Substitutions in a minibinder against a SpoIIAA-like protein

The target was a SpoIIAA-like protein from Pseudomonadota, possibly a single domain of it. Its binding site consisted of largely nonpolar helix and strand surfaces bordered by loops bearing polar and basic residues. All complexes were modeled, so both the structures and the binding outcomes are predictions rather than measurements.

Target sequence: MSVRFTIDHAARFVHAVAEGVCTLKDLEDYLDQIVVQGAMPYRKLWDCSQAKYQYTDADVMEVGARVSVYANMDPRGPIAIVATSPSTIEASLRFANLGGAKRPVKVFSTEAEARRWLFSQPEN

Starting sequence of the 75-residue binder: HVSKETREELEREVNAKFRVLSAVIDNPDSTDQEFLRALAPFFKAVAKAQRISGYKMPKEMRDKVFWALVFFLLG

Here is the predicted structure of the unmutated complex.
């Protein structure tokens, strides 16, 4: 599994790490667990510093079709993204508003900075 | 075998839907519902073009949609 995550219900915190070759299916499976476990409003730390993304047209079509029928998923909690490659940082800044308009989103080079920012944010 | 005219019509439909989707992606004020509403017609058009004419998304289109889906799924 190229996306590993833990859901801490007591802290209302999700820690997700994408490592190796990460597919859109892996991300959809992650989202399904976030929804099933009621963690959509939690603080989320995404570490994608070690991730590589590979996908085909068919992969994009399959995941895109499933996402296009998702119900309204508001509210979403703040998300901190740990990214170190220039391309991942640029994508993070460009696309940060998708997936929960007006939720706080910020990009960091280290997990420590990301955690400090996340726990300074409101939970909801 | 699919005619050149049919192939071009399918591509025009995909491009029209992509223009709408791309505008939503690029607008920081867009809502999740606006994104989802633009996404479904785009994928429907691509699926039709793939089935009928073997259409393949240009790299720039596929990459933009990929990143939009990744960030939508981050939660």
């Amino acid at each position: 599994m190229s996306v590993r995550f833990t859901i801490d219900h007591a802290a209302r915190f999700v820690h997700a790490v994408a490592e190796g070759v990460c597919t859109l299916k892996d991300l959809e499976d992650y989202l399904d667990q976030i929804v099933v476990q009621g963690a959509m409003p939690y603080r989320k730390l995404w570490d994608c510093s070690q991730a590589k993304y590979q996908y085909t047209d068919a992969d994009v079509m399959e995941v895109g079709a499933r996402v296009s029928v998702y119900a309204n998923m508001d509210p979403r909690g703040p998300i901190a993204i740990v990214a170190t490659s220039p391309s991942t940082i640029e994508a993070s800044l460009r696309f940060a508003n998708l997936g929960g308009a007006k939720r706080p989103v910020k990009v960091f080079s280290t997990e420590a900075e990301a955690r400090r920012w996340l726990f300074s944010q409101p939970e909801n | 075998h699919v005619s050149k005219e049919t192939r071009e019509e399918l591509e025009r439909e995909v491009n029209a839907k992509f223009r709408v989707l791309s505008a939503v992606i690029d607008n920081p004020d867009s809502t999740d519902q606006e994104f989802l509403r633009a996404l479904a017609p785009f994928f429907k058009a691509v699926a039709k073009a793939q089935r009928i004419s073997g259409y393949k998304m240009p790299k720039e289109m596929r990459d933009k949609v990929f990143w939009a889906l990744v960030f939508f799924l981050l939660g």

Each design was made from, and compared with, the best sequence up to that point, called the parent sequence.

The first design, G75S, was predicted to bind worse. The binder's terminal glycine had made a backbone hydrogen bond to target Lys44, whereas serine hydrogen-bonded to and rested against target Arg103. Adding a side chain may have displaced the chain end from a better position.

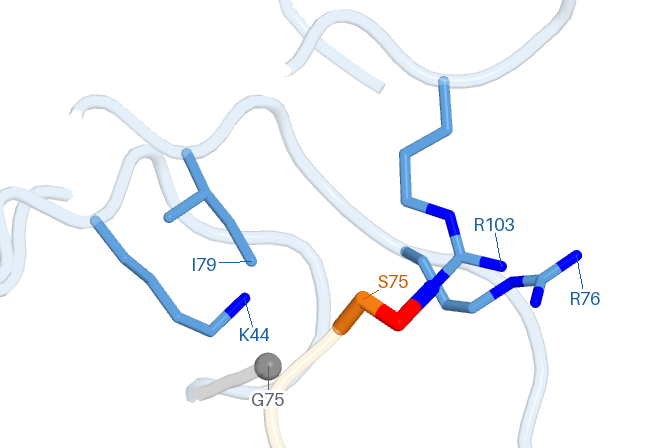
G75S near target Lys44, Arg76 and Arg103, with the old side chain in gray, the new one in orange and target residues in blue. These views use one predicted model apiece and draw its polar contacts as dashes; only those that persist from model to model count as bonds in the text.

L73N, in binder helix 3, left predicted binding about the same. Asparagine kept the leucine's contacts with target Leu31 and Val67 and added Tyr70, which may explain why a small, neutral polar group was tolerated on this nonpolar surface.

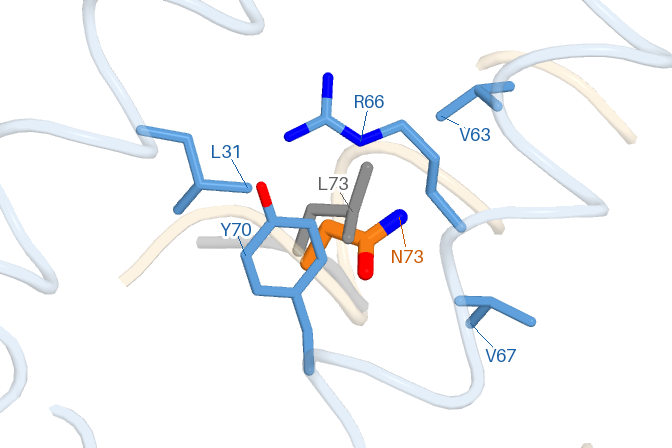
L73N with target Leu31, Val67 and Tyr70, the old binder superimposed on the new pose.

The predicted effect of L36S, in helix 2, was negative. Leucine had packed against target Val67, while the short, polar serine only grazed Ala71, suggesting that this position needed nonpolar reach.

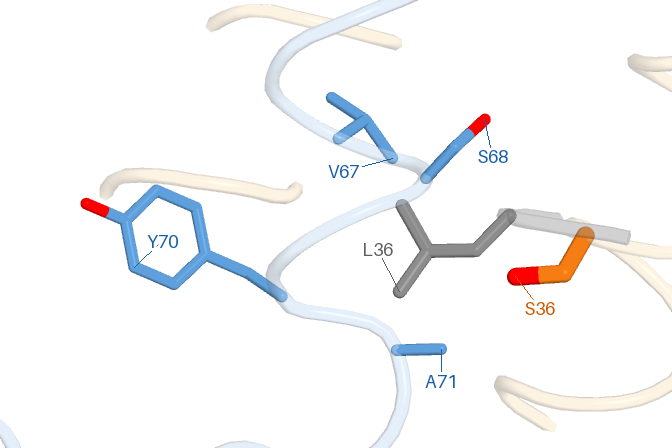
L36S with target Val67, Ser68, Tyr70 and Ala71.

D63N, in helix 3, underperformed in silico. Both side chains hydrogen-bonded to target Tyr55, although a charged carboxylate may be the better acceptor for a tyrosine hydroxyl. Binder Ile25 also lost target Phe95, and binder Asp32 lost target Gly99 and Gly100, but the same losses had accompanied the neutral L73N and explained little.

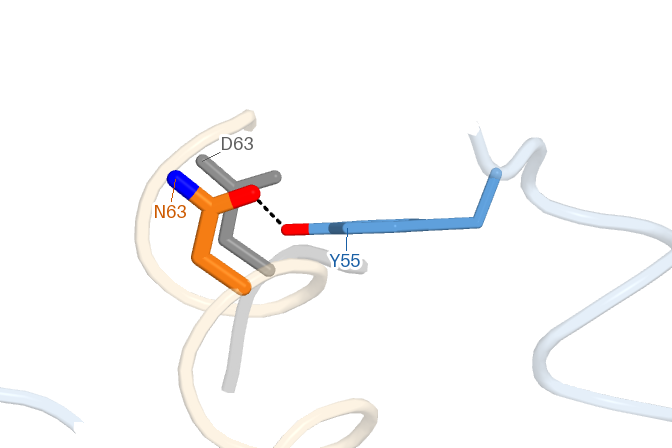
D63N with target Tyr55.

A40V, in helix 2, was predicted to weaken binding. Neither residue touched the target consistently, so direct contacts offered no explanation. The bulkier, β-branched valine may have altered how the helix sat.

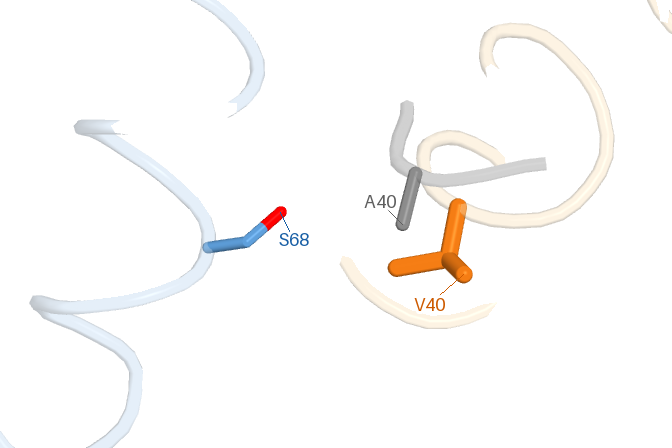
A40V with target Ser68.

With F71N, in helix 3, predicted binding was essentially unchanged. Phenylalanine had lain among target Ile81, Ala91, Ser92 and Phe95. Asparagine retained only Phe95 from that group, but touched Ala101 and hydrogen-bonded to Arg103 through both backbone and side chain. These polar interactions may have offset the lost packing.

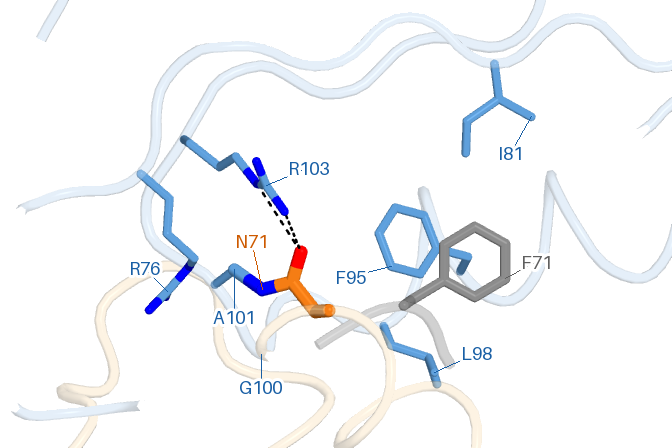
F71N with target Ile81, Phe95, Ala101 and Arg103.

The design carrying G75K was predicted to bind worse. Lysine lay against target Leu98 and Arg103 and formed hydrogen bonds with both, yet, like serine, it gave up the backbone bond to target Lys44. The shared loss suggested that glycine suited the terminus better.

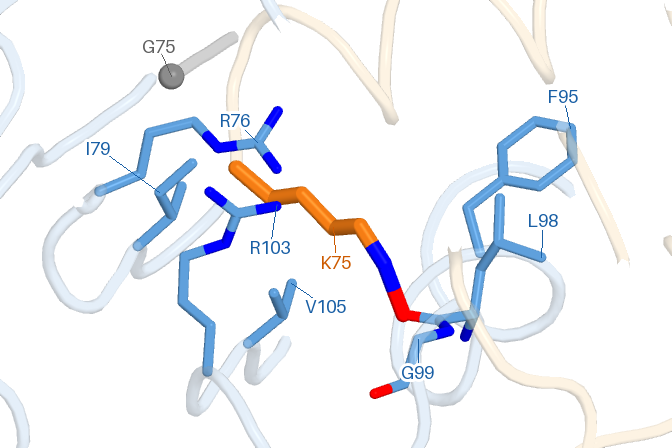
G75K with target Arg76, Leu98 and Arg103.

Together, Q33F and F72H had a large negative predicted effect. In helix 2, Gln33 had just brushed target Asn72, and phenylalanine found no stable partner. In helix 3, His72 kept the contact with target Val67 and the backbone bond to Arg76, but lost Gly99. An unpartnered aromatic ring or the more polar histidine could have been responsible.

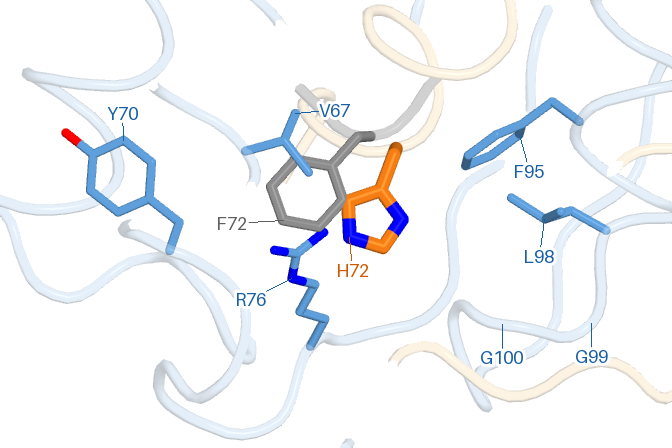
F72H, from the Q33F/F72H design, with target Val67, Arg76 and Gly99.

A40V combined with F72D underperformed the parent sequence in silico. Val40 again made no lasting contact. Asp72 kept target Val67 and the backbone bond to Arg76, lost Gly99, and formed a salt bridge with Lys102. Since A40V was unfavorable alone, the aspartate's contribution remained unclear.

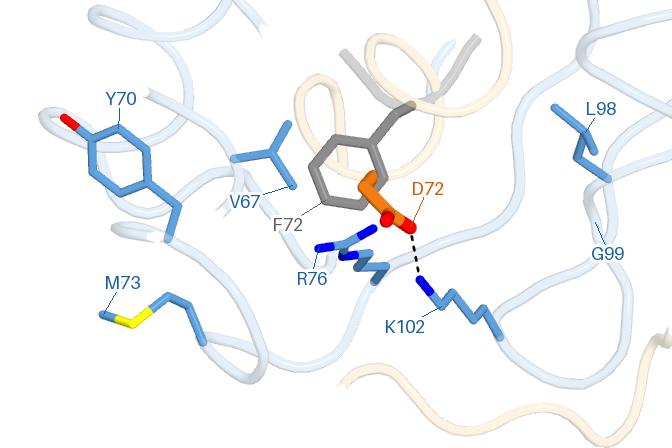
F72D, from the A40V/F72D design, with target Val67, Arg76 and Lys102.

D32Q with L39P, both in helix 2, produced no clear change in predicted binding. Asp32 had hydrogen-bonded to the backbone of target Gly99 and Gly100, but lay near the like charge of target Asp74. Glutamine removed that charge and bonded to the backbone of target Ala71 instead. Proline, usually disruptive in a helix, lost only a marginal contact with target Val67. Gains and losses may have balanced.

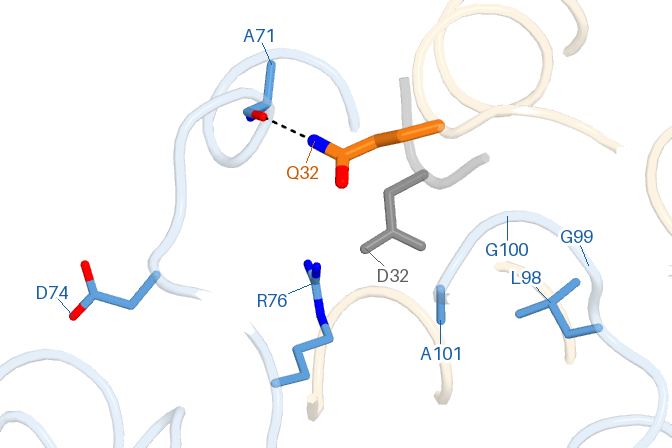
D32Q, from the D32Q/L39P design, with target Ala71, Asp74, Gly99 and Gly100.

A40G was predicted to bind better and became the parent sequence. Like alanine, glycine had no persistent target contact, so the contacts did not explain the gain. With valine unfavorable here, the trend suggested that less bulk let helix 2 settle more comfortably.

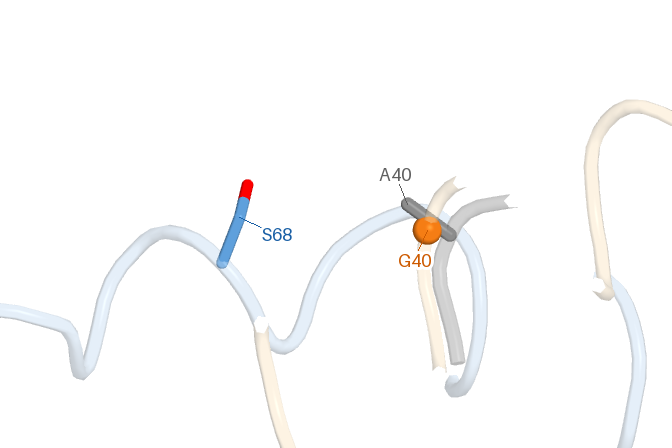
A40G with target Ser68.

The pair D32E and V46T, both in helix 2, was predicted to weaken binding. In the new parent sequence, Asp32 formed a salt bridge with target Arg76, touched Gly99 and bonded to the Gly100 backbone. The longer glutamate kept only the salt bridge. Thr46 still met target Met61, but brought a hydroxyl to a nonpolar contact. Either change might have been costly.

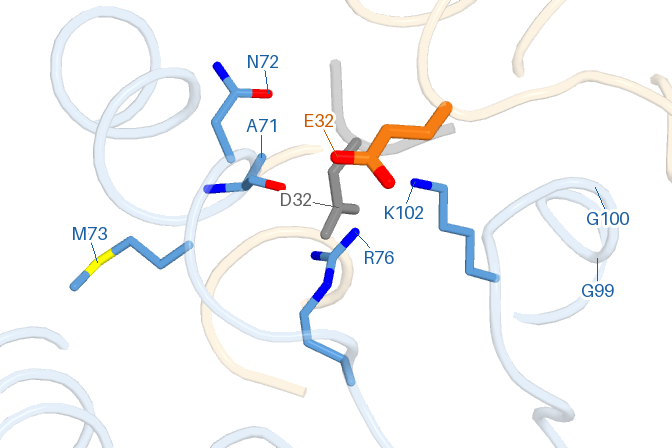
D32E, from the D32E/V46T design, with target Arg76, Gly99 and Gly100.

For D29E, in the loop preceding helix 2, the predicted effect was negative. Aspartate had made glancing contact with target Lys102, and glutamate had no regular partner. So small a difference did not clearly account for the result.

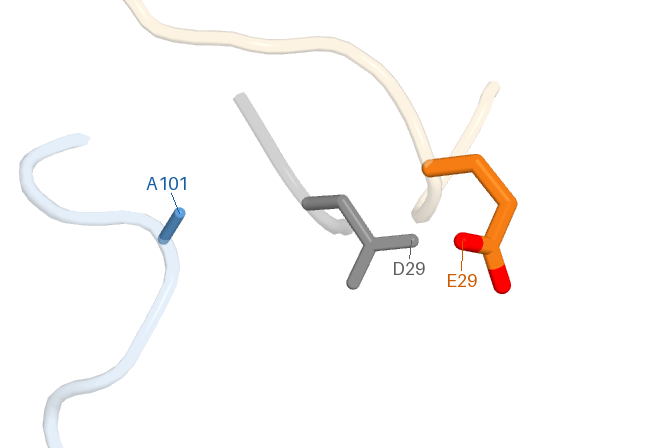
D29E with target Ala101.

L36V was predicted to bind far worse. Leucine had covered target Val67 and Ala71, but valine reached only Ala71, and binder Ile25, Lys64 and Trp67 all lost contact with target Phe95. Both serine and valine had now failed to reach Val67, implying that length mattered here as well as nonpolar character.

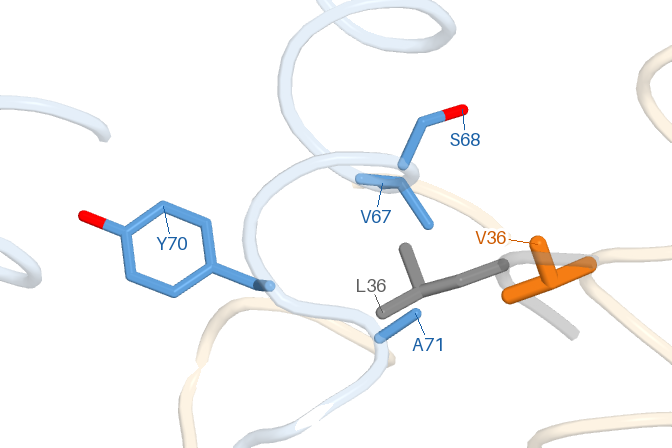
L36V with target Val67 and Ala71.

F43Y, in helix 2, underperformed in silico. Tyrosine preserved the packing against target Val60, Met61 and Gly64 and added a hydrogen bond to the Val60 backbone. That bond may not have repaid the cost of fitting and desolvating a hydroxyl against the target helix.

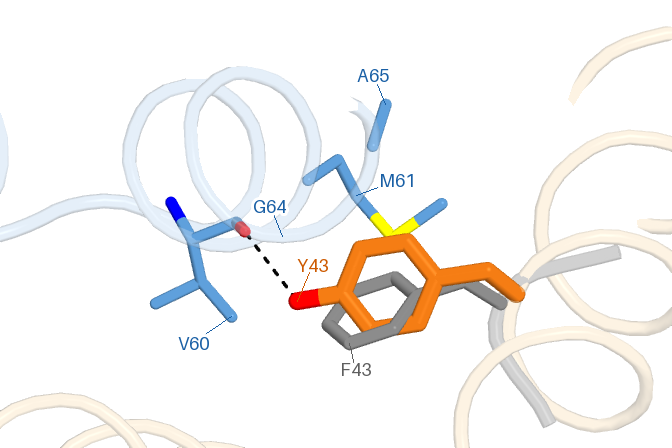
F43Y with target Val60, Met61 and Gly64.

Q33N together with V70F outperformed the parent sequence in silico, and both were carried forward. Asn33 gave up the glutamine's faint contacts with target Ala71 and Asn72. In helix 3, Val70 had touched only target Leu27, whereas phenylalanine also reached Cys48 and Tyr53. Fuller occupation of this nonpolar patch was a plausible cause, although neither substitution was tested alone.

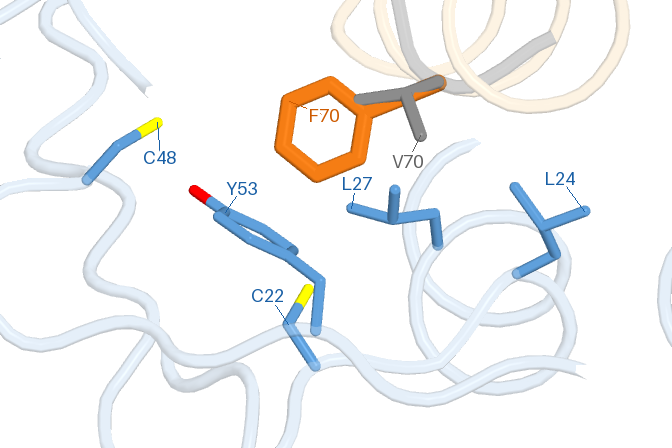
V70F, from the Q33N/V70F design, with target Leu27, Cys48 and Tyr53.

N27D made no appreciable difference to predicted binding and was not retained. This binder loop position had no sustained target contact with either side chain, consistent with its tolerance of a new charge.

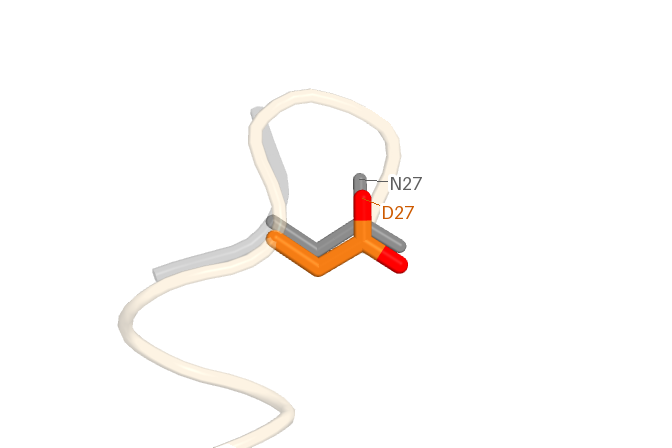
N27D, with no target residue close enough to be drawn.

F43V was predicted to strengthen binding and joined the parent sequence. Valine lost target Val60, kept Met61 and Gly64, and gained Ala65, while binder Leu36 picked up target Ser68. Glycine and alanine leave a shallow face on a helix, and a compact nonpolar side chain may have fitted it better than either aromatic ring.

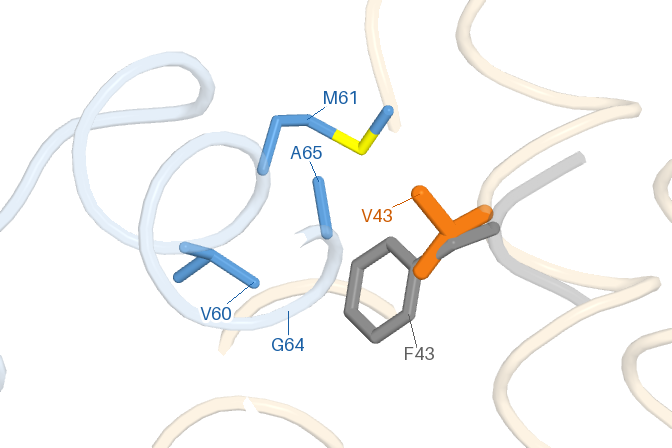
F43V with target Val60, Met61, Gly64 and Ala65.

The design combining F71W and L73E was predicted to bind far worse. Trp71 kept target Ile81 and Phe95 and gained Ile79 and a backbone bond to Arg103, but lost Ala91, Ser92 and Ala96. Leu73 had nestled among target Leu24, Leu27, Leu31 and Tyr70. Glutamate left all three leucines, touching Val67 and forming a salt bridge with Arg66 and a hydrogen bond with Tyr70. Asparagine had been tolerated at each position in the starting sequence, so excess bulk at 71, charge at 73, or both may have been the problem.

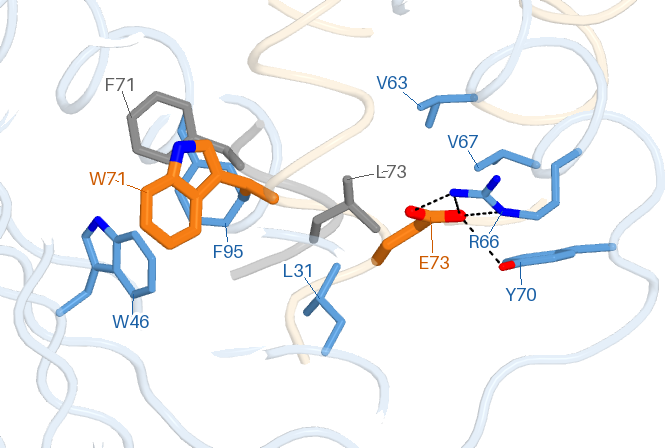
F71W and L73E with target Leu31, Arg66, Val67, Tyr70 and Phe95.

The best design overall carried Q33N, A40G, F43V and V70F and was predicted to bind far better than the starting sequence. In its confidently modeled interface, binder Asn33 had come to hydrogen-bond with target Asn72.

Final sequence: HVSKETREELEREVNAKFRVLSAVIDNPDSTDNEFLRALGPFVKAVAKAQRISGYKMPKEMRDKVFWALFFFLLG

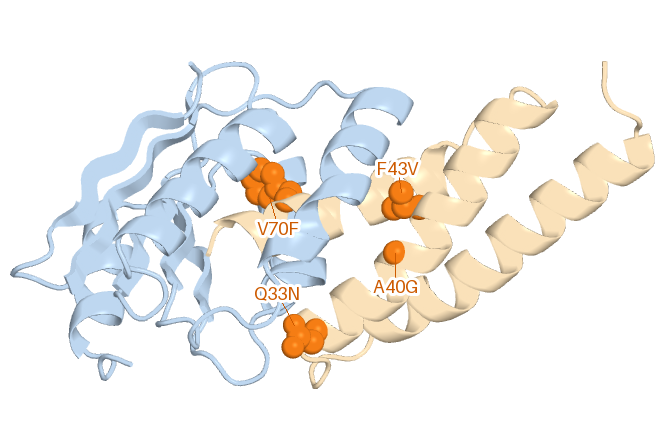
The final complex, with the target in pale blue, the binder in pale orange and side chains that differ from the start as orange spheres.

Overall, the predictions favored a nonpolar helix 3, with binder Phe66, Trp67, Phe70, Phe71, Leu73 and Leu74 covering a surface that included target Leu24, Leu27, Trp46, Tyr53 and Phe95. Phenylalanine at 70 was favored as part of a pair, and neutral asparagine was tolerated at 71 or 73. On helix 2, they favored leucine at 36 to reach target Val67, glycine at 40, and compact valine at 43 against target Gly64 and Ala65. Around this core, they favored Asp63 beside target Tyr55, Asp29 in the binder loop, and a terminal glycine bonded through its backbone to target Lys44. Salt bridges from binder Asp32 to target Arg76 and binder Arg62 to target Asp57 completed the modeled interface.

The predictions disfavored shorter side chains at 36, added bulk at 40 or 75, tyrosine at 43, and tryptophan at 71 combined with glutamate at 73. Both pairs that replaced Phe72 were also unfavorable. A new hydrogen bond or salt bridge was often insufficient to improve predicted binding, particularly when existing packing or backbone bonds were lost.